Student: How does an antibody grip a site made largely of charged and polar side chains? Water already suits those groups, so burying them should cost something unless the binder supplies new partners. The target is asparaginyl-tRNA synthetase 1, and the binder is an Fv.

Target sequence: MSSEVIRGTAEMVLELYVSDREGNDATGDGTKEKPFKTGLKALMTVGKEPFPTIYVDSQKENERWDVISKSQMKNIKKMWHREQMKNDSREKKEAEDNLRREKNLEEAKKIIIKNDPSLPEPACERI

Starting design: VH: EVKLEESGGGLVQPGGSMKLSCVASRFDIKNFYMNWVRQSPEKGLEWVAQIRISSSGYATHYAESVKGRFTISRDDSKSSVYLQMNNLRAEDTGIYYCTGSRFSNWGQGTLVTVSA VL: DIVMTQAAPSVPVTPGESVSISCRSSKSLLTGNGYDDLYWFLQRPGQSPQLLIYRGDDRYSGVPDRFSGSGSGTAFTLRISRVEAEDVGVYYCMQIYDSISTFGAGTKLELK

A model of the two together, with the target as the first chain:
């Protein structure tokens, strides 16, 4: 039963804290004591839906935290989706470029291998 | 309930000086930026100055129209914010409000009249 | 400084009707947190300003749902549905995007 710790850990994240005032995206961990600075960082850290409850700085000066508004959450989700689309597009392009480069290399190897055997032993120096 | 109360306004001649006070109750101001906002019939609402918190070294910011003449300060142990106003001009006439960093709580204001 | 423009100095309205008040900024107020640093205030006659809308479209606690904010970037609208007599006053937009905050000139709501 020890391998289920990873699943239990993911299900145990119920709340994340974001503070424009006190947060830090480089050093924060999303806890109340070390909040993230941006909602985008919080969503990127979770990585996929469903997202936990997000708390932000309260607009009331006598309260520290409040649940993120529906409007803010909608806007941050849009930013998160846009970042996911950028990443997917970059990965697809990199895969296509790598495939084209591999194909060109394989064709070059075939030409060299099928040519005259009297040629000097080729030195492979490509990276 | 949070309450801000301004005081220290009155009549002053051009070139004179005046110091405004703002006292907060049921609100620990030490972790919040504080602002002064003034109001006149001709200009409406005009932000005047902000003072930040200890972690920023109590950084201050001023509207260009008052820079060099006004000084904002705070005493967190007294839950108080101050505005020292020097070299006053007729254009400085108005109601001066104290408000927090989120602009959700405002005092009743104190009237400053600069008249020859 | 960011200039805030409320083109209409006053807007007449019949009670029960809806109105919209416009505000424009000289610079985008959209933050990296997905909201605009744009606030709306009402000042009733003889009273201090009161916050209605923060972050472009979030209603402050205790504000009736007939008040709503919309827009993003440089163009913003405050809508008041089913206007009541108590809604009379001056409406201001304000930006807090920069360290220097600035207000619009105000729009006075008048009953006809």
């Amino acid at each position: 039963m020890s391998s289920e710790v990873i699943r239990g850990t993911a299900e145990m994240v119920l709340e994340l804290y974001v503070s424009d005032r006190e947060g830090n995206d480089a050093t924060g961990d999303g806890t109340k004591e070390k909040p993230f600075k941006t909602g985008l960082k919080a969503l990127m850290t979770v990585g996929k839906e469903p997202f936990p409850t997000i708390y932000v700085d309260s607009q009331k000066e006598n309260e520290r935290w409040d649940v993120i508004s529906k409007s803010q959450m909608k806007n941050i989700k849009k930013m998160w989706h846009r970042e996911q689309m950028k990443n997917d597009s970059r990965e697809k392009k990199e895969a296509e470029d790598n495939l084209r480069r591999e194909k060109n290399l394989e064709e070059a190897k075939k030409i060299i291998i099928k040519n005259d055997p009297s040629l000097p032993e080729p030195a492979c120096e490509r990276i | 309930e949070v309450k801000l109360e301004e005081s220290g306004g009155g009549l002053v001649q051009p070139g004179g000086s005046m110091k405004l006070s703002c006292v907060a109750s049921r609100f620990d101001i030490k972790n919040f930026y504080m602002n002064w906002v003034r109001q006149s019939p001709e200009k409406g609402l005009e932000w005047v100055a902000q003072i930040r918190i200890s972690s920023s070294g109590y950084a201050t910011h001023y509207a260009e129209s008052v820079k060099g003449r006004f000084t904002i300060s705070r005493d967190d142990s007294k839950s108080s914010v101050y505005l020292q106003m020097n070299n006053l001009r007729a254009e400085d006439t108005g109601i001066y409000y104290c408000t927090g960093s989120r602009f959700s709580n405002w005092g009743q204001g104190t009237l400053v009249t600069v008249s020859a | 400084d960011i200039v805030m423009t409320q083109a209409a100095p006053s807007v007449p309205v019949t009670p029960g009707e809806s109105v919209s008040i416009s505000c424009r900024s000289s610079k985008s107020l959209l933050t990296g947190n997905g909201y605009d640093d744009l606030y709306w205030f009402l000042q009733r006659p003889g009273q201090s300003p009161q916050l209605l809308i923060y972050r472009g479209d979030d209603r402050y606690s205790g504000v009736p749902d007939r008040f709503s904010g919309s827009g993003s970037g440089t163009a913003f609208t405050l809508r008041i549905s089913r206007v009541e007599a108590e809604d009379v006053g001056v409406y201001y937009c304000m930006q807090i995007y920069d360290s220097i905050s600035t207000f619009g000139a105000g729009t006075k709501l008048e009953l006809k």

Tutor: The heavy chain, HC, starts against a target loop around Q59, E61 and N62. The light chain, LC, also meets target Q59, and reaches T38 and the helix carrying S71, Q72 and N75. Numbering runs sequentially along each chain, without an antibody scheme. All structures and outcomes here come from computation, not measurement. Each variant is compared with the baseline, the best design so far.

Student: Is the variant with HC G100A, LC Y35L and LC S61A worth pursuing for binding?

Tutor: No, it is predicted to bind far worse. In the baseline, LC Y35 rests against target Q72, while HC G100 and LC S61 only graze target E61 and K60, respectively. The variant has no reliable placement on the target, and no one substitution can be blamed.

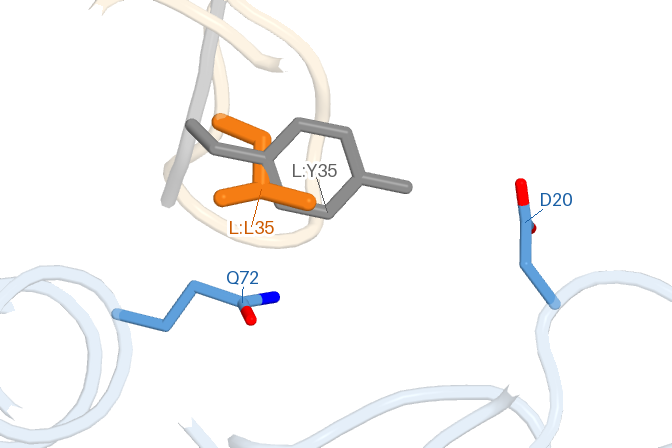
LC Y35L near target D20 and Q72, with the variant laid onto the earlier pose, the old side chain gray, the new one orange and target residues blue. Only one of the repeated predictions is pictured each time, with dashes for its possible hydrogen bonds; the text counts only contacts that most of the models share.

Student: Should the combination of LC G34N, Y39T and D58Q be avoided?

Tutor: Yes, predicted binding drops sharply. Each original residue makes a hydrogen bond: the LC G34 backbone to target N75, LC Y39 to target Q59, and LC D58 to target S69. The new complex is too uncertain to show which bonds survive.

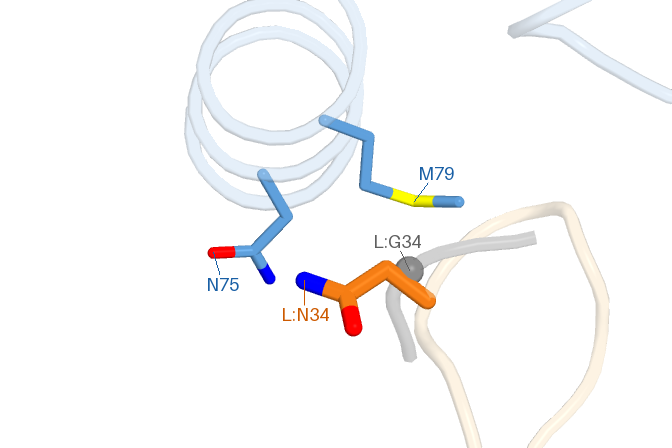
LC G34N beside target N75 and M79.

Student: Is the LC Y39L variant a stronger binder than the baseline?

Tutor: Yes, it is predicted to be much stronger, and it becomes the baseline. Leucine gives up the hydrogen bond to target Q59 and makes no lasting contact of its own, so the contacts don't explain the gain. Perhaps the bulky tyrosine ring fits poorly here, costing more than its bond returns.

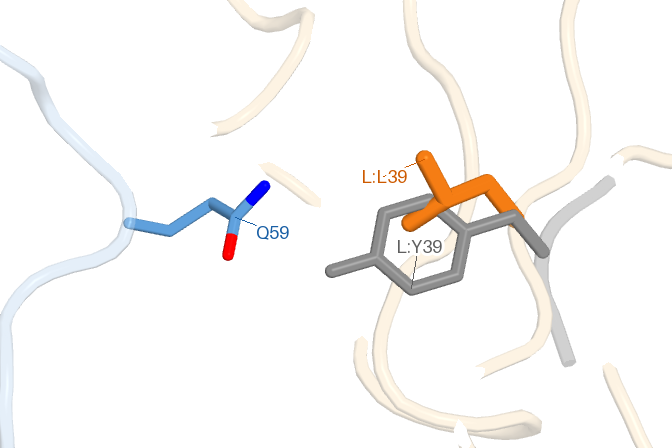
LC Y39L with target Q59.

Student: Would a variant with HC F32Y, HC R102K and LC G34A be preferred for engaging the target?

Tutor: No, the two are predicted to bind about equally, so the baseline stays. HC Y32 adds a hydrogen bond to the target N62 backbone, and LC A34 nestles against target N75, I76 and M79. HC K102 loses arginine's salt bridge to target D57, but also its closeness to the positive target R21. Gains and losses may cancel.

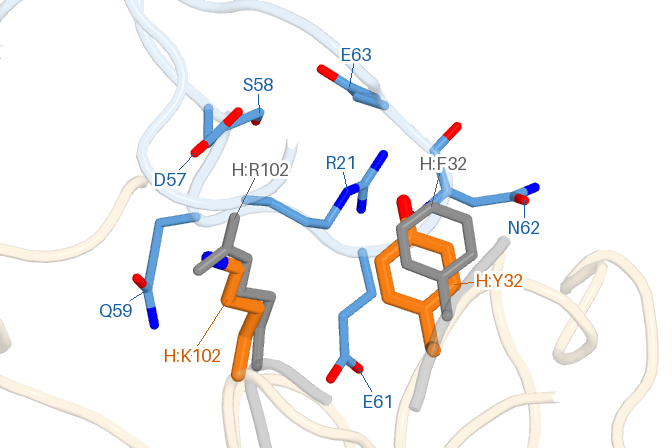
HC R102K and F32Y with target R21, D57, S58, Q59, E61, N62 and E63.

Student: Give me a call on HC F32R with LC R55L and D57L: keep, cut, or indifferent?

Tutor: Cut; modelled binding worsens greatly. In the baseline, HC F32 lies against target E61, LC R55 hydrogen-bonds to the backbone of target D57, and LC D57 bonds to target S71. Leucine side chains cannot make those bonds, which may matter, but no dependable structure emerges to check this.

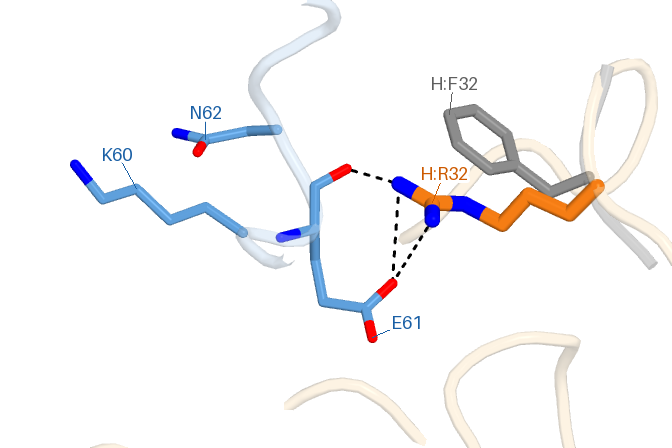
HC F32R near target K60, E61 and N62.

Student: Is the variant with HC G100P, LC R55H and LC S61V worse at binding than the baseline?

Tutor: Yes, far worse in the prediction, with no settled binding arrangement. Histidine may be too short to reach the target D57 backbone, and proline may distort the HC loop beside target E61. Valine also adds bulk near target K60, so the cause stays open.

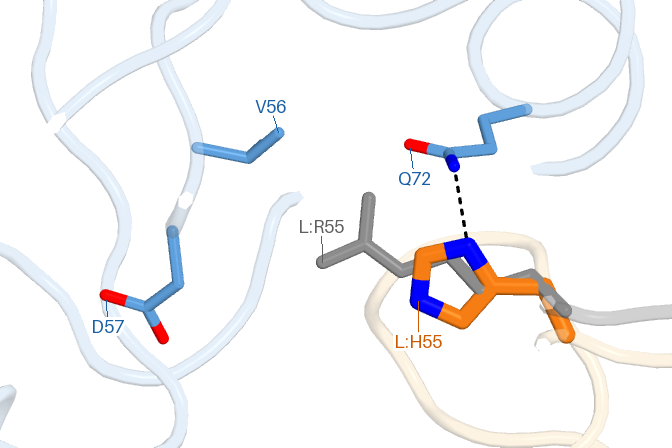
LC R55H with target V56, D57 and Q72.

Student: Is HC F32Y and R102K together with LC G32I worth pursuing?

Tutor: Yes, it is predicted to bind better, and all three carry forward. LC G32 only brushes target M79, whereas isoleucine settles against target T38, whose methyl group suits a nonpolar neighbour. HC Y32 and the HC R26 backbone gain hydrogen bonds to target N62, while HC K102 holds target Q59 without the old salt bridge. The same HC pair is neutral alongside LC G34A, which points toward isoleucine without isolating it.

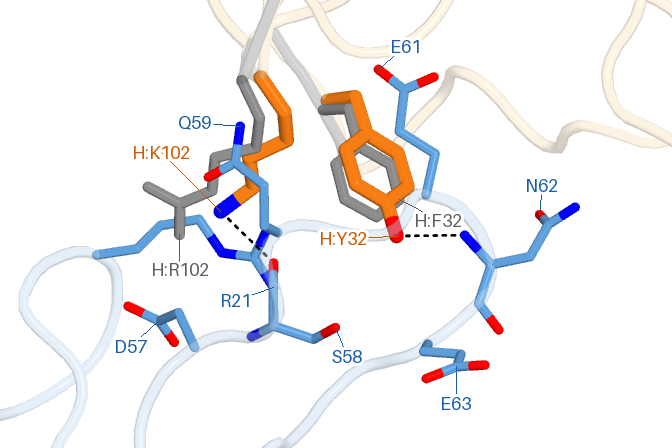
HC R102K and F32Y among target R21, D57, S58, Q59, E61, N62 and E63.

Student: Should the combination of HC Y32F, Y58S and K102R be avoided?

Tutor: Yes, computed binding falls steeply. The binder shifts on the target, phenylalanine loses the bond to the target N62 backbone, and arginine again brings positive charge near target R21. HC position 58 has no persistent target contact either way, but it could act indirectly, so the two reversions may not be the whole explanation.

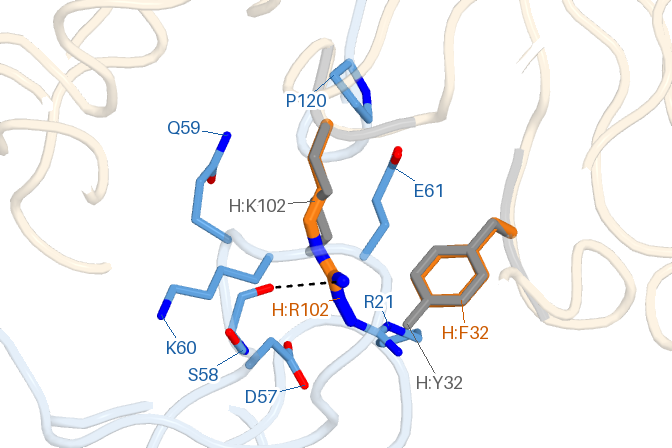
HC K102R and Y32F, with the old binder laid onto the new pose, near target residues including R21, D57, Q59 and E61.

Student: Does HC K102E make a stronger binder than the baseline?

Tutor: No, it is expected to be much weaker. Glutamate does form a salt bridge with target R21, but HC R26 and Y32 lose their hydrogen bonds to target N62, and HC S104 loses one to target Q59. An acid may sit poorly near target D57 and E61. One attractive charge pair need not pay for a disturbed network.

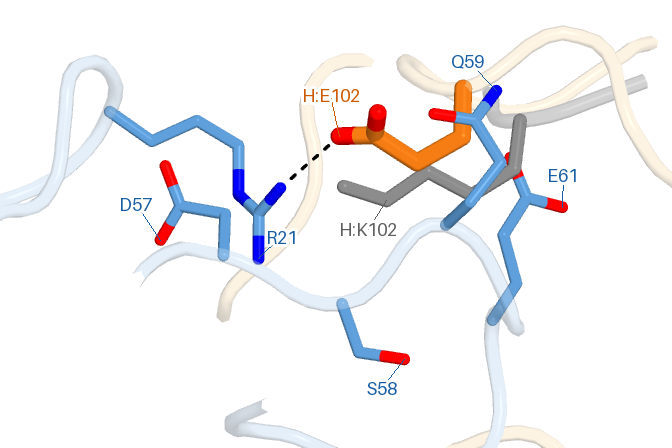
HC K102E with target R21, D57, S58, Q59 and E61.

Student: Would HC G100L with LC N33F and Y35N be preferred over the baseline?

Tutor: No, the baseline is predicted to bind far better. There, LC N33 hydrogen-bonds to target D20 and the backbones of K37 and G39, and LC Y35 also bonds to target D20. Phenylalanine cannot replace that amide, and leucine may crowd target E61. Both are tentative explanations, since the variant cannot be placed reliably.

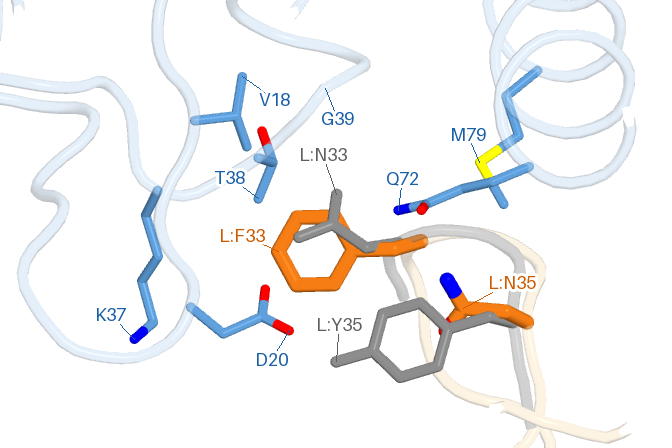
LC N33F and Y35N, laid onto the earlier pose, near target residues including D20, K37, T38, G39 and Q72.

Student: What about LC N33M alone: keep, cut, or indifferent?

Tutor: Cut; predicted binding is far poorer. This substitution is enough to leave the complex without a trustworthy arrangement. Methionine is flexible but lacks asparagine's hydrogen-bond donor, which suggests that the bonds to target D20, K37 and G39 anchor this loop.

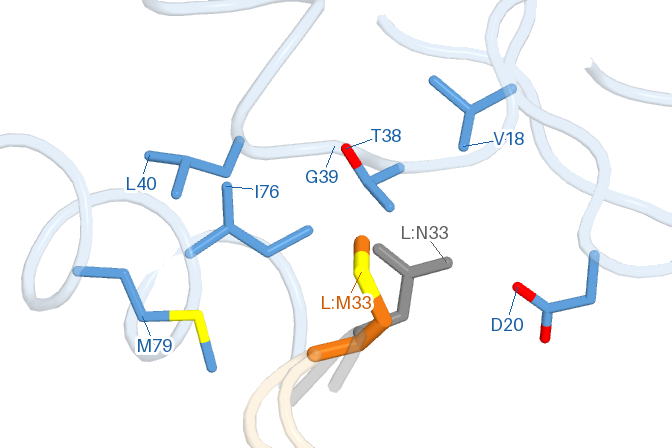
LC N33M, laid onto the earlier pose, with target V18, D20, T38, G39, L40, I76 and M79.

Student: Is the variant with HC F27H, HC G100K and LC G34N worse at binding?

Tutor: Yes, much worse as modelled. Both HC substitutions border target E61, and the LC one alters the residue whose backbone bonds to target N75. Lysine might seem a natural partner for glutamate, but it may lack room. With the geometry unresolved, their effects can't be separated.

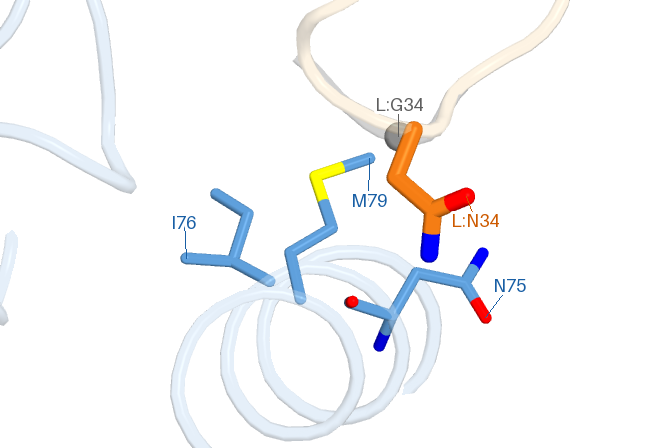
LC G34N, laid onto the earlier pose, beside target N75, I76 and M79.

Student: Is LC G34L with LC D57Q and D58S worth pursuing?

Tutor: No, it is predicted to bind far worse. The baseline's two aspartates hydrogen-bond to target S71 and S69, and carboxylates are good partners for serine hydroxyls. Changing their reach and charge may break those bonds, though no credible complex shows this, and leucine near target N75 could also contribute.

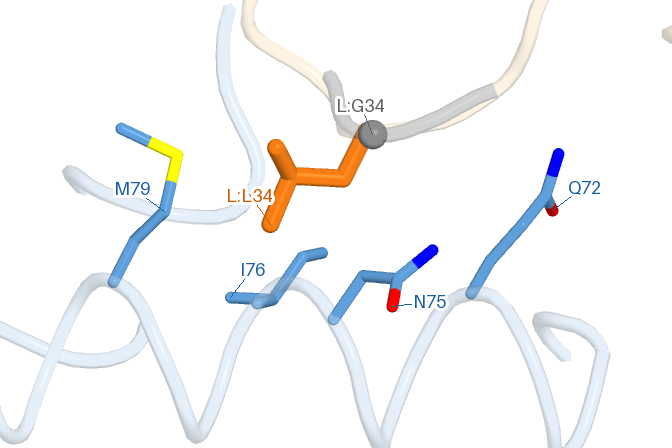
LC G34L with target Q72, N75, I76 and M79.

Student: Should HC F27I with LC G34Y and L39Q be avoided?

Tutor: No, it boosts predicted binding and becomes the baseline. LC Y34 keeps the backbone bond to target N75 and leans on target M79, a good partner for an aromatic ring. LC Q39 restores a hydrogen bond to target Q59 without tyrosine's bulk, and HC I27 still touches target E61. The HC gains backbone bonds to target E61 and loses bonds to N62. The credit belongs to the set.

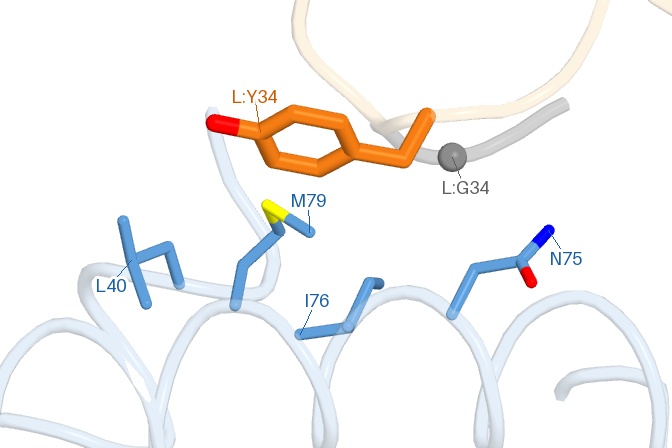
LC G34Y with target L40, N75, I76 and M79.

Student: Is the HC G100D variant a stronger binder than this baseline?

Tutor: No, it is computed to be far weaker. Glycine hardly meets target E61, whereas aspartate presses a negative charge against it, and the HC F103 backbone loses its bond to that glutamate. Repulsion probably contributes. So may crowding, since variants with alanine, proline, leucine or lysine here also fare badly, although each has other substitutions.

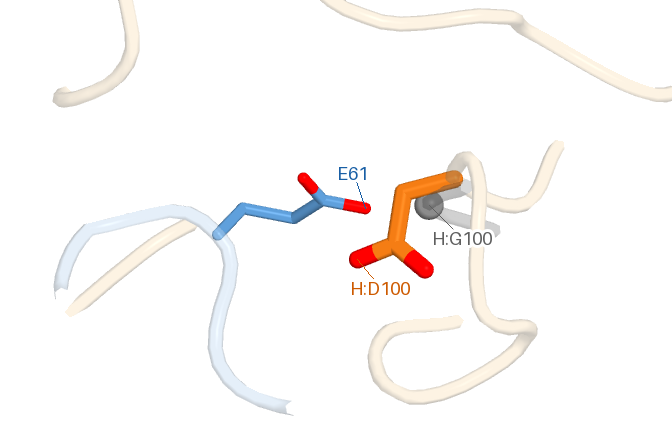
HC G100D beside target E61.

Student: Which design comes out best overall?

Tutor: The one carrying HC F27I, F32Y and R102K with LC G32I, G34Y and Y39Q. It is predicted to bind far better than the start, and its interface is modelled with confidence.

Final design: VH: EVKLEESGGGLVQPGGSMKLSCVASRIDIKNYYMNWVRQSPEKGLEWVAQIRISSSGYATHYAESVKGRFTISRDDSKSSVYLQMNNLRAEDTGIYYCTGSKFSNWGQGTLVTVSA VL: DIVMTQAAPSVPVTPGESVSISCRSSKSLLTINYYDDLQWFLQRPGQSPQLLIYRGDDRYSGVPDRFSGSGSGTAFTLRISRVEAEDVGVYYCMQIYDSISTFGAGTKLELK

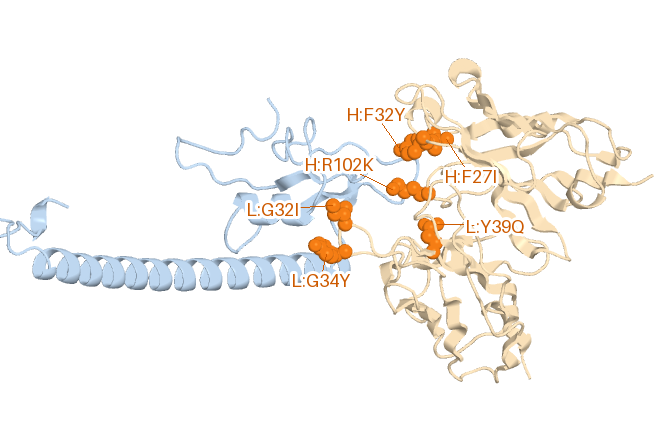
The whole final complex, with the target pale blue, the binder pale orange and side chains that differ from the start as orange spheres.

Student: So what does this target want from a binder?

Tutor: The predictions favor well-placed hydrogen bonds with nonpolar contact around them. Target E61 is held by the backbone of HC residues 101 to 105 and flanked by HC I27 and Y32, with glycine favored at HC 100 and lysine at HC 102 in the best design. Target Q59 lies against LC L51, Y54 and Y60. Nearby, at LC 39, leucine outperforms tyrosine, and glutamine works in combination.

They also favor asparagine at LC 33, which shares target D20 with LC Y35. On either side, LC I32 and Y34 cover target T38 and M79, though each is supported only as part of a set. Keeping LC R55, D57 and D58 as polar partners likewise rests on combined substitutions. The clearest things to avoid are an acid at HC 100 or 102 and a nonpolar replacement for LC N33.